User: The target is muramoyltetrapeptide carboxypeptidase from Heyndrickxia, possibly just one domain of it, and the binder is a 76-residue minibinder.

Target sequence: MRKGKRLQAGDTIGLVAPASPVSIERIQTAIAILRRLGFRVKTGESAGKVYGGYMAGTPLERAADLHAMFADDDVRAILCLRGGYGAPQILPYLDFEWIRENPKLFIGYSDITALHIAFQQKCGLATIHGPMAAVEFIKEDDLSVQSLLQLASTGVPAGSYTGEAWSEGAVTAPLTGGNLSLICALMGTPFEIDTSGKILFLEEVHEEPYAIDRMLTQLQLSGKLDDASGFVLGQWTDCEPEAYADGFTAQEVLEKFFCGIGKPVLAGIQSGHGTPNLALPLGIPATLDTAGQRLHFCETIVAE

Starting binder sequence: SKFDFSGMTNAQKAAAVKIVTAQFFKIIVILLDNSEVRERGDEESEDYLTDAEVAILEAIADFLADLAEDLMDSIQ

The predicted pose of the binder on its target:
């Protein structure tokens, strides 16, 4: 995997909004926090723009910001401001060969899952599922922010990730995945996830159990679950039933798919739309060990 | 659309999008580098552009953006 250089105090962070808009006030707050943490900040031109109400500029404008940050030798890491909606629309405009030859730390989650998968599969770029500048940084979620800074500066997590074993086993394989809805939204496109021989990380927010069941059924029928070597389940936030009174919870749906799957499964990893949202390296080998109830990384996410 | 893509397959259109957007991004980087140089008043920089040069590059960037967007919209 290609890797960005480590992030150090005094380095420049490039802020981008590949998805939904962020108010100027929230952008200014995020900048002030990053400066207080010891970083210089460069902000993408589409940050603060509104296109169609729910996107931070046109797809081409948002893609141009990504390319400008990858092209800027002064920018050490690219940090997304927020998720929302819009990242998949960028994918056809990206020059993946250029990005492959200009690797940098790239950080985000939620809608940003579309970019993580594309960068991993088209660029061979290791990236970070992690806190975003206008989300966890503004909320002063210190645990989440410090997990990102530790990972980005040293190349390794502060420790291993602990969870509950739902299906016994051990495997070492590249970690891929992210938001379930975004993974499913790209099925059948050239940007579809490849789970073959990988550990699949899944998290979700604001989806009812029947929608989660539908999406997991799609992954099952398409062979994505069978192709994966193991599973890491993150946080399932605000996923309670609203359309019906008595029926499956999100946890019961997940148990149905994963407890008997015959591959290692670790659940309850503190990454996703909850608190804390611990930073996860993507694209590099992870060791999933259910006997030890842990996920850990022996390989650094940074080149230096 | 002000462009005629008749006779192009969807694969050819997608390949053209990649080529057009690559050129567009190069121009955007050049314009951004000039904006930083102008903000600090460094007319001796290799990145400094005159007003005429900026106008030409902005016109080319606008054309490439329109072309890329129209190509994408034409994919069936």
């Amino acid at each position: 995997m290609r890797k960005g250089k480590r992030l150090q105090a005094g380095d420049t962070i490039g802020l981008v909004a590949p998805a939904s808009p962020v108010s100027i006030e929230r952008i200014q707050t995020a900048i002030a926090i990053l400066r207080r943490l010891g970083f210089r900040v460069k902000t993408g031109e589409s940050a603060g723009k509104v296109y169609g109400g729910y996107m931070a500029g046109t797809p081409l404008e948002r893609a141009a910001d990504l390319h400008a940050m990858f092209a800027d030798d002064d920018v050490r890491a690219i940090l997304c401001l927020r998720g929302g909606y819009g990242a998949p629309q960028i994918l056809p405009y990206l020059d993946f060969e250029w990005i492959r030859e200009n690797p940098k730390l790239f950080i985000g989650y939620s809608d940003i899952t579309a970019l993580h998968i594309a960068f991993q599969q088209k660029c061979g770029l290791a990236t970070i599922h992690g806190p975003m500048a206008a989300v966890e940084f503004i909320k002063e979620d210190d645990l989440s922010v410090q997990s990102l800074l530790q990972l980005a500066s040293t190349g390794v997590p502060a420790g291993s990730y602990t969870g509950e074993a739902w299906s016994e086993g051990a495997v070492t394989a590249p970690l891929t995945g992210g938001n379930l809805s975004l993974i499913c939204a790209l099925m059948g496109t050239p940007f579809e996830i490849d789970t073959s021989g990988k550990i699949l990380f899944l998290e979700e927010v604001h989806e009812e159990p029947y929608a989660i069941d539908r999406m997991l059924t799609q992954l099952q029928l398409s062979g994505k679950l069978d192709d994966a070597s193991g599973f890491v389940l993150g946080q399932w936030t605000d996923c309670e039933p609203e359309a019906y009174a008595d029926g499956f919870t999100a946890q019961e749906v997940l148990e149905k798919f994963f407890c008997g799957i015959g591959k290692p499964v670790l659940a309850g990893i503190q990454s996703g739309h909850g608190t804390p949202n611990l930073a996860l390296p993507l694209g590099i080998p992870a060791t999933l060990d259910t006997a030890g109830q842990r996920l850990h990384f022996c390989e650094t996410i940074v080149a230096e | 659309s002000k462009f005629d893509f008749s006779g192009m397959t969807n694969a050819q259109k997608a390949a053209a999008v990649k080529i057009v957007t690559a050129q567009f991004f190069k121009i955007i980087v050049i314009l951004l580098d000039n904006s930083e140089v102008r903000e600090r008043g460094d007319e001796e920089s290799e990145d400094y552009l005159t007003d005429a040069e900026v106008a030409i590059l902005e016109a080319i960037a606008d054309f490439l953006a329109d072309l890329a967007e129209d190509l994408m919209d034409s994919i069936q």

What is the site like?

Reply: The target offers a largely nonpolar patch, where L60, A63, A64, H67 and A68 lie near P92, Y93 and W98. Around it are the acidic E45, D72, D95 and E97 and the basic K42. The starting binder has no reliably predicted position on the target. Every structure here, like every gain, loss or lack of change, is a computational estimate and not a measurement.

User: Take each step against the working design, meaning the best so far. What does A22R in the binder's first helix do?

Reply: It is disfavored by the calculation. Neither version docks convincingly, so contacts cannot explain the difference. The starting sequence remains the working design.

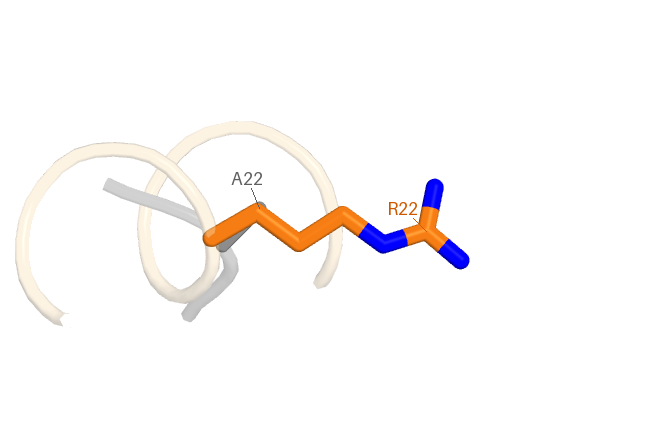
A22R, with the old binder laid onto the new pose, the old side chain gray and the new one orange; target residues, blue in close-ups, are too distant to be drawn here. Dashes in these pictures mark polar contacts in a single prediction; a bond that most other predictions lack is treated as absent in the text.

User: What about F24V and L32N in the first helix, with E69N in the second?

Reply: Predicted affinity falls, and all three are dropped. They shrink one hydrophobic side chain, make another polar and remove a charge, but with the binder still unplaced, no contact can be blamed.

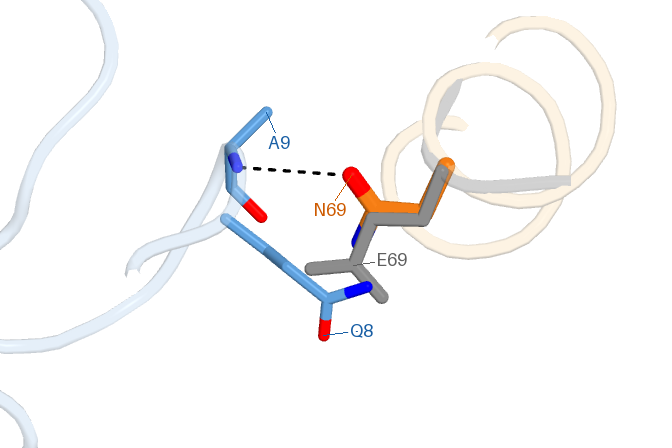
E69N near target Q8 and A9, with the old binder laid onto the new pose.

User: And S35K, in the first helix?

Reply: It is predicted to stabilize the complex and is kept. The binder now adopts a well-defined pose, in which its K35 forms a salt bridge with target E45. Lysine has the reach and positive charge that serine lacks, which may help orient the helix against the site's acidic rim.

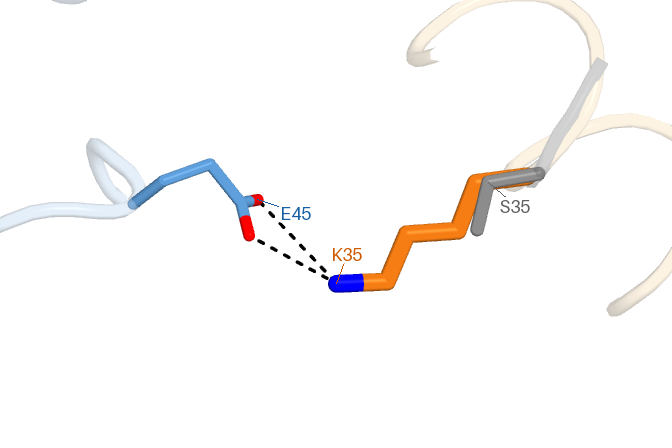
S35K with target E45.

User: How does F24Y fare, on the same helix?

Reply: Predicted affinity rises, so Y24 joins the working design. Both rings rest against target L60. Tyrosine preserves that nonpolar contact and adds a hydroxyl, which might suit a partly exposed position, though the contacts show no clear cause for the gain.

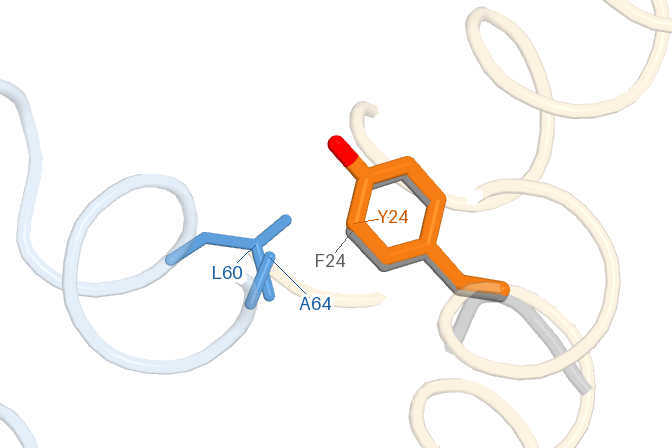
F24Y with target L60 and A64.

User: What happens with D73Y in the second helix?

Reply: Predicted affinity is essentially unchanged, and the binder keeps D73. The aspartate has no lasting contact with the target, and the tyrosine only grazes target P59. This position seems too peripheral for a larger side chain to add much.

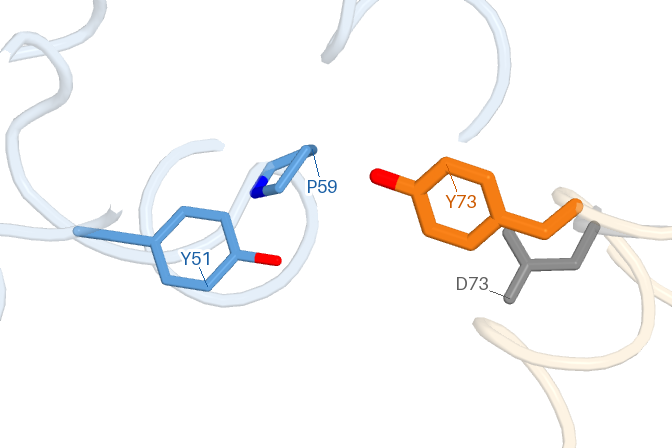
D73Y with target Y51 and P59.

User: What about E69D, a turn back along that helix?

Reply: The calculation disfavors it, so E69 stays. The binder's glutamate lies against target L60, whereas aspartate only brushes target L60 and Y93. The charge is the same, which suggests that the extra methylene matters: even a charged side chain can supply nonpolar packing.

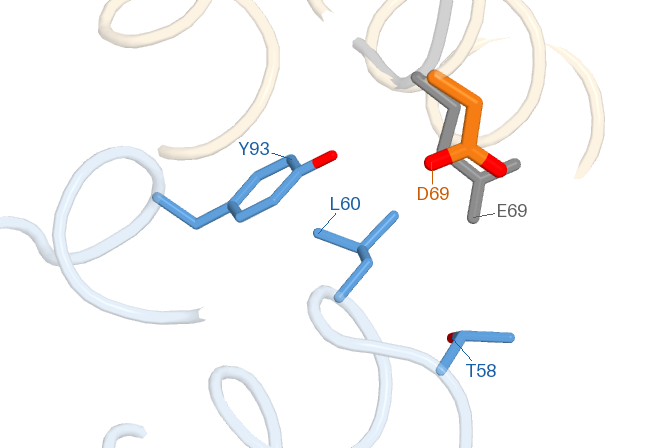
E69D with target T58, L60 and Y93.

User: Suppose the first helix takes F25T and V29Y together?

Reply: The pair is predicted to destabilize the complex and is set aside. Binder F25 spans target L60, A63, A64, H67 and Y93. The smaller threonine meets target A64, H67, A68 and W98, with a hydrogen bond to H67. At binder position 29, tyrosine keeps target A68 but exchanges A71 for D72.

The pose also shifts. Binder T21 and Y24 gain packing, but T21 loses its hydrogen bond to the target's Y93 backbone, and binder E69 leaves target L60. The new contacts apparently fail to compensate, though neither mutation can be blamed alone.

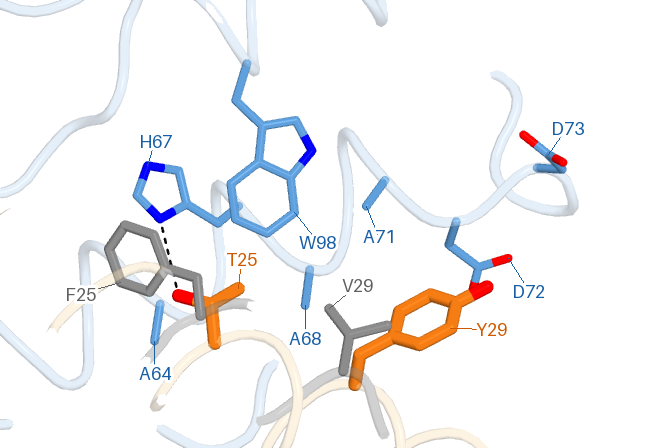
F25T and V29Y with target A64, H67, A68, A71, D72 and W98.

User: What does M72I do in the second helix?

Reply: Predicted affinity falls, and M72 is retained. Either side chain sits against target P92 and Y93, but with isoleucine, binder V17 loses target Y93 and binder E69 loses target L60. A stiffer, β-branched residue may fit less easily than flexible methionine, disturbing packing elsewhere.

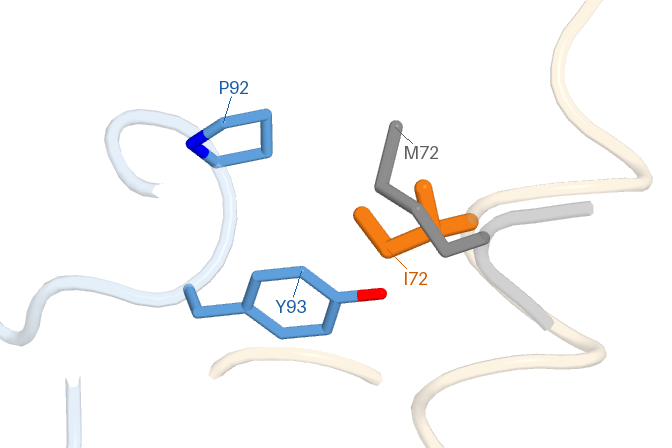
M72I with target P92 and Y93.

User: How about F25Q, with A68L and E69W in the binder's second helix?

Reply: This step is strongly disfavored by the calculation and is discarded. In the working design, F25 covers the nonpolar patch, binder A68 skims target Y93, and E69 leans on target L60. The variant has no dependable pose. Losing the ring or crowding the second helix could each contribute.

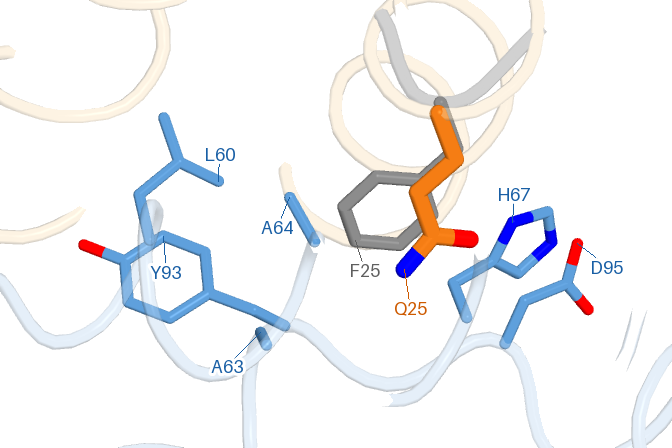
F25Q, with the variant laid onto the earlier design's pose, among target L60, A63, A64, H67, Y93 and D95.

User: What does A22R do on the current working design?

Reply: Here it is favored by the calculation and carried forward. Binder A22 hardly reaches target D95, while arginine forms a salt bridge with it. The same mutation is disfavored in the starting sequence, so its value probably depends on the helix already being positioned to bring the charges together.

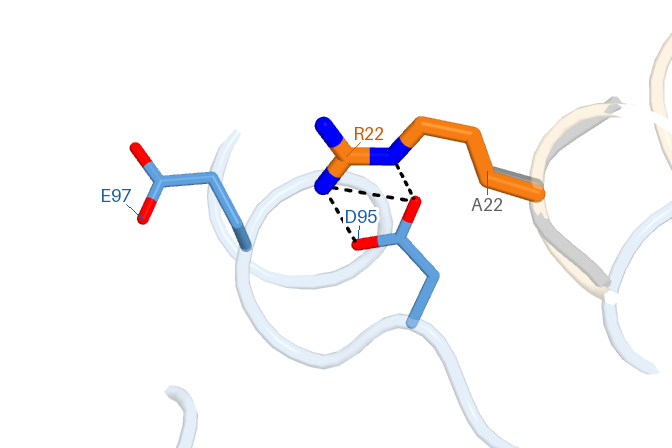
A22R with target D95 and E97.

User: And F25L, E36D and M72F together?

Reply: Predicted affinity falls sharply, and none is kept. Before the change, binder F25 contacts the patch, now including target W98. Binder E36, in the first helix, forms a salt bridge with target K42 near the like-charged target D74, and M72 meets target P92 and Y93. Afterward the binder cannot be placed reliably. Shortening two side chains and enlarging another may upset all these regions, but their effects cannot be separated.

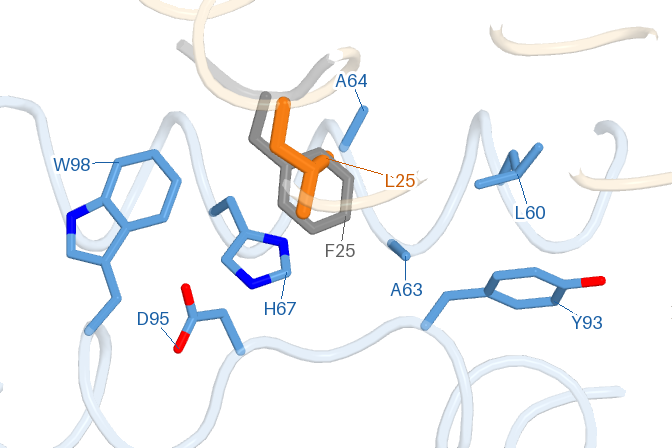
F25L with target L60, A63, A64, H67, Y93, D95 and W98.

User: What about F25N with I28A, both in the first helix?

Reply: They are predicted to destabilize the complex greatly, so the working design stands. No clear pose remains. Binder I28 has only a glancing contact with target A64 to lose, so replacing the broadly packed F25 with a small polar amide is the likelier cause, although this step does not isolate it.

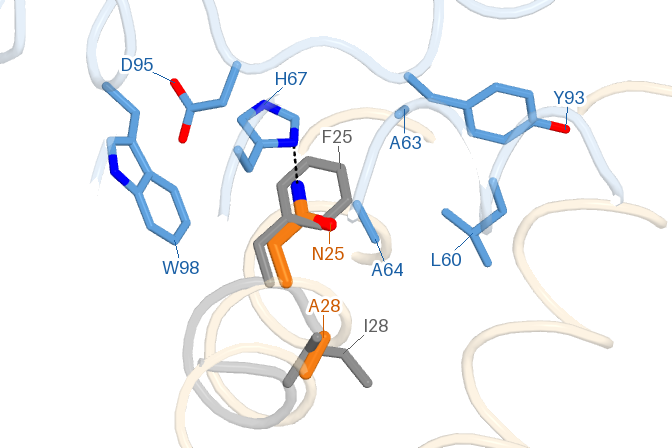
F25N and I28A with target L60, A63, A64, H67, Y93, D95 and W98.

User: And F25I alone?

Reply: The calculation heavily disfavors it, and F25 stays. This single mutation is enough to leave the binder without a settled pose. Isoleucine is hydrophobic too, so the patch, with its small alanines and neighboring rings, appears to need the reach and flat face of an aromatic side chain.

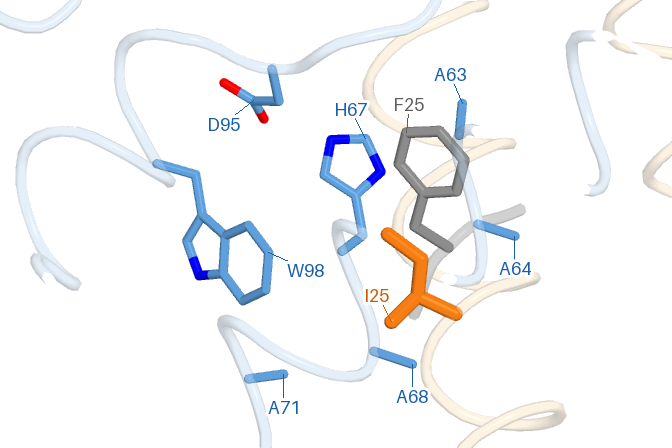
F25I with target A63, A64, H67, A68, A71, D95 and W98.

User: What comes of I28K and D33K in the first helix?

Reply: Predicted affinity rises substantially, and both enter the working design. Where I28 merely grazes target A64, K28 forms a salt bridge with target E45. Binder position 33 makes no persistent contact either way, and binder F25 trades target Y93 for D95. The salt bridge is the most visible explanation, but D33K could also help by making the binder more positive near an acidic site.

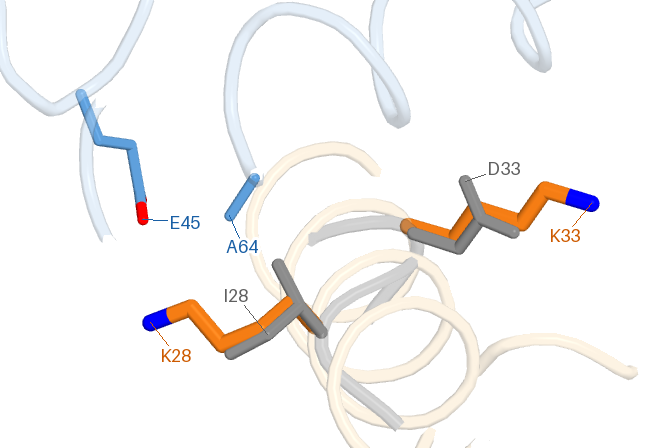
I28K and D33K with target E45 and A64.

User: How do T21S, F25Y and L32R fare on that helix?

Reply: Together they are predicted to stabilize the complex, and all are kept. Binder Y25 preserves the phenylalanine's packing and adds a hydrogen bond to the backbone of target Y93. Binder L32 only skims target E45 and A68, whereas R32 hydrogen-bonds to the backbone of target T43. At binder position 21, threonine's packing against target Y93 gives way to light contact with L60 and Y93.

Elsewhere, binder Y24 gains packing with target A64 and binder E36 with target K42, while K35 loses its salt bridge to target E45. The new hydrogen bonds plausibly outweigh the losses, but the credit belongs to the set.

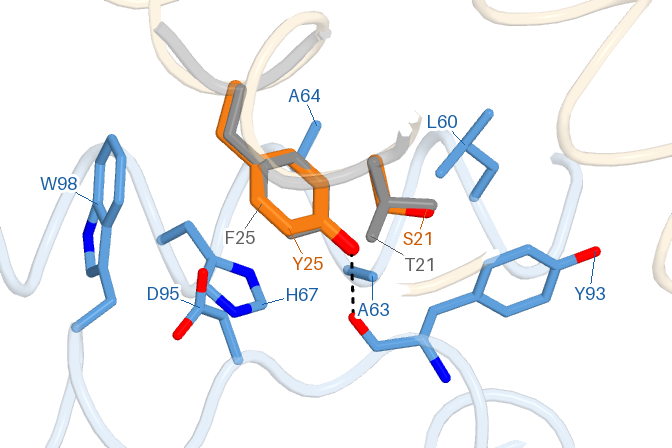
F25Y and T21S with target L60, A63, A64, H67, Y93, D95 and W98.

User: What about R32Q, with A65W in the second helix?

Reply: Predicted affinity falls steeply, and both are rejected. In the working design, R32 bonds to the target's T43 backbone and A65 just reaches target L60, but the variant has no trustworthy pose. Glutamine is shorter and uncharged, and tryptophan may be too bulky beside L60. Either or both could be responsible.

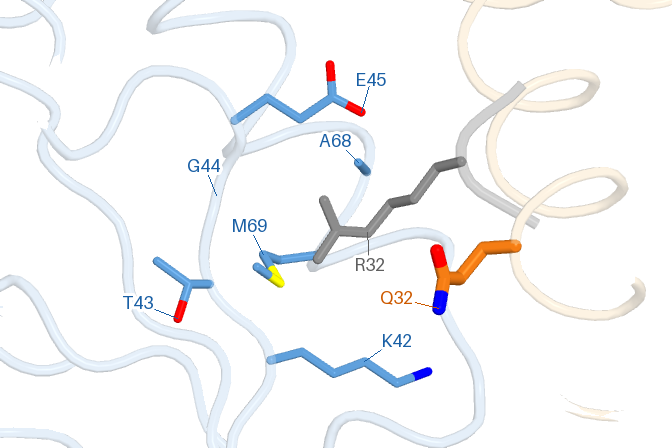
R32Q with target K42, T43, G44, E45, A68 and M69.

User: And S21L?

Reply: The calculation finds little difference, so S21 remains. Leucine sits more fully against target Y93 than serine does, and binder K35 regains target E45. However, binder V17 loses target Y93, binder Y24 loses target A64, and binder K18 loses its hydrogen bond to the target's L94 backbone. The gains and losses appear to cancel.

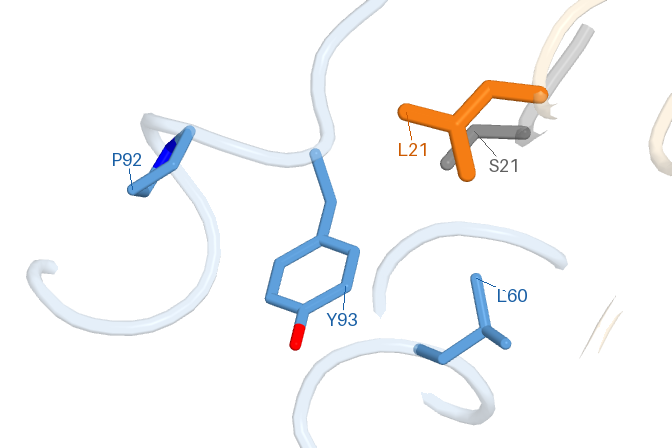
S21L with target L60, P92 and Y93.

User: Which design ranks best overall?

Reply: The one carrying T21S, A22R, F24Y, F25Y, I28K, L32R, D33K and S35K. Its predicted affinity is far above that of the start, and its interface is modelled with confidence.

Final binder sequence: SKFDFSGMTNAQKAAAVKIVSRQYYKIKVILRKNKEVRERGDEESEDYLTDAEVAILEAIADFLADLAEDLMDSIQ

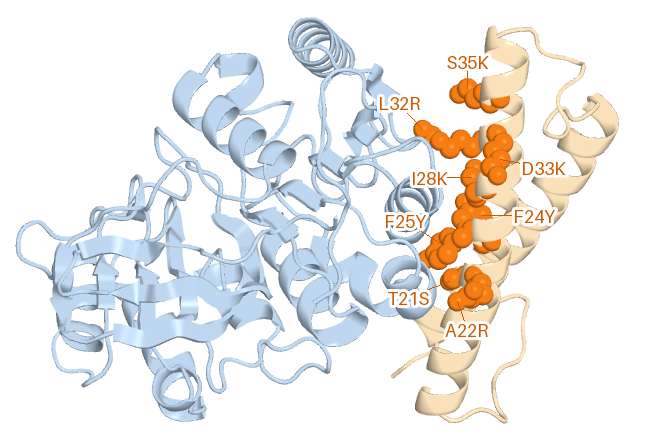
The whole final complex, with the target pale blue, the binder pale orange and the side chains that differ from the start as orange spheres.

User: So what does this target want from a binder?

Reply: The predictions favor a first helix with an aromatic center. Binder position 25 carries the broadest contact and suits phenylalanine or tyrosine, with tyrosine also bonding to the target backbone. Around it, binder Y24 covers target L60 and A64, V17 meets target Y93, V29 meets target A68 and W98, and K26 lies against target W98.

At the rim, they favor long, positive side chains: R22 for target D95 and E97, K28 for target E45, and K18 and R32 for the target backbone at L94 and T43. Binder E36 supplies the opposite charge for target K42, although it sits near the target's acidic D72. K35 is favored when introduced, but its salt bridge is absent from the final model. On the second helix, the calculation prefers the length of E69 against target L60 and the unbranched M72 against target P92 and Y93.

Above all, the predictions argue against losing the ring at binder position 25. They also disfavor shortening E69, branching at position 72, and the combinations that put bulkier residues at binder positions 65, 68, 69 or 72, though bulk is never tested alone there. Larger side chains at positions 21 and 73 bring no clear predicted gain.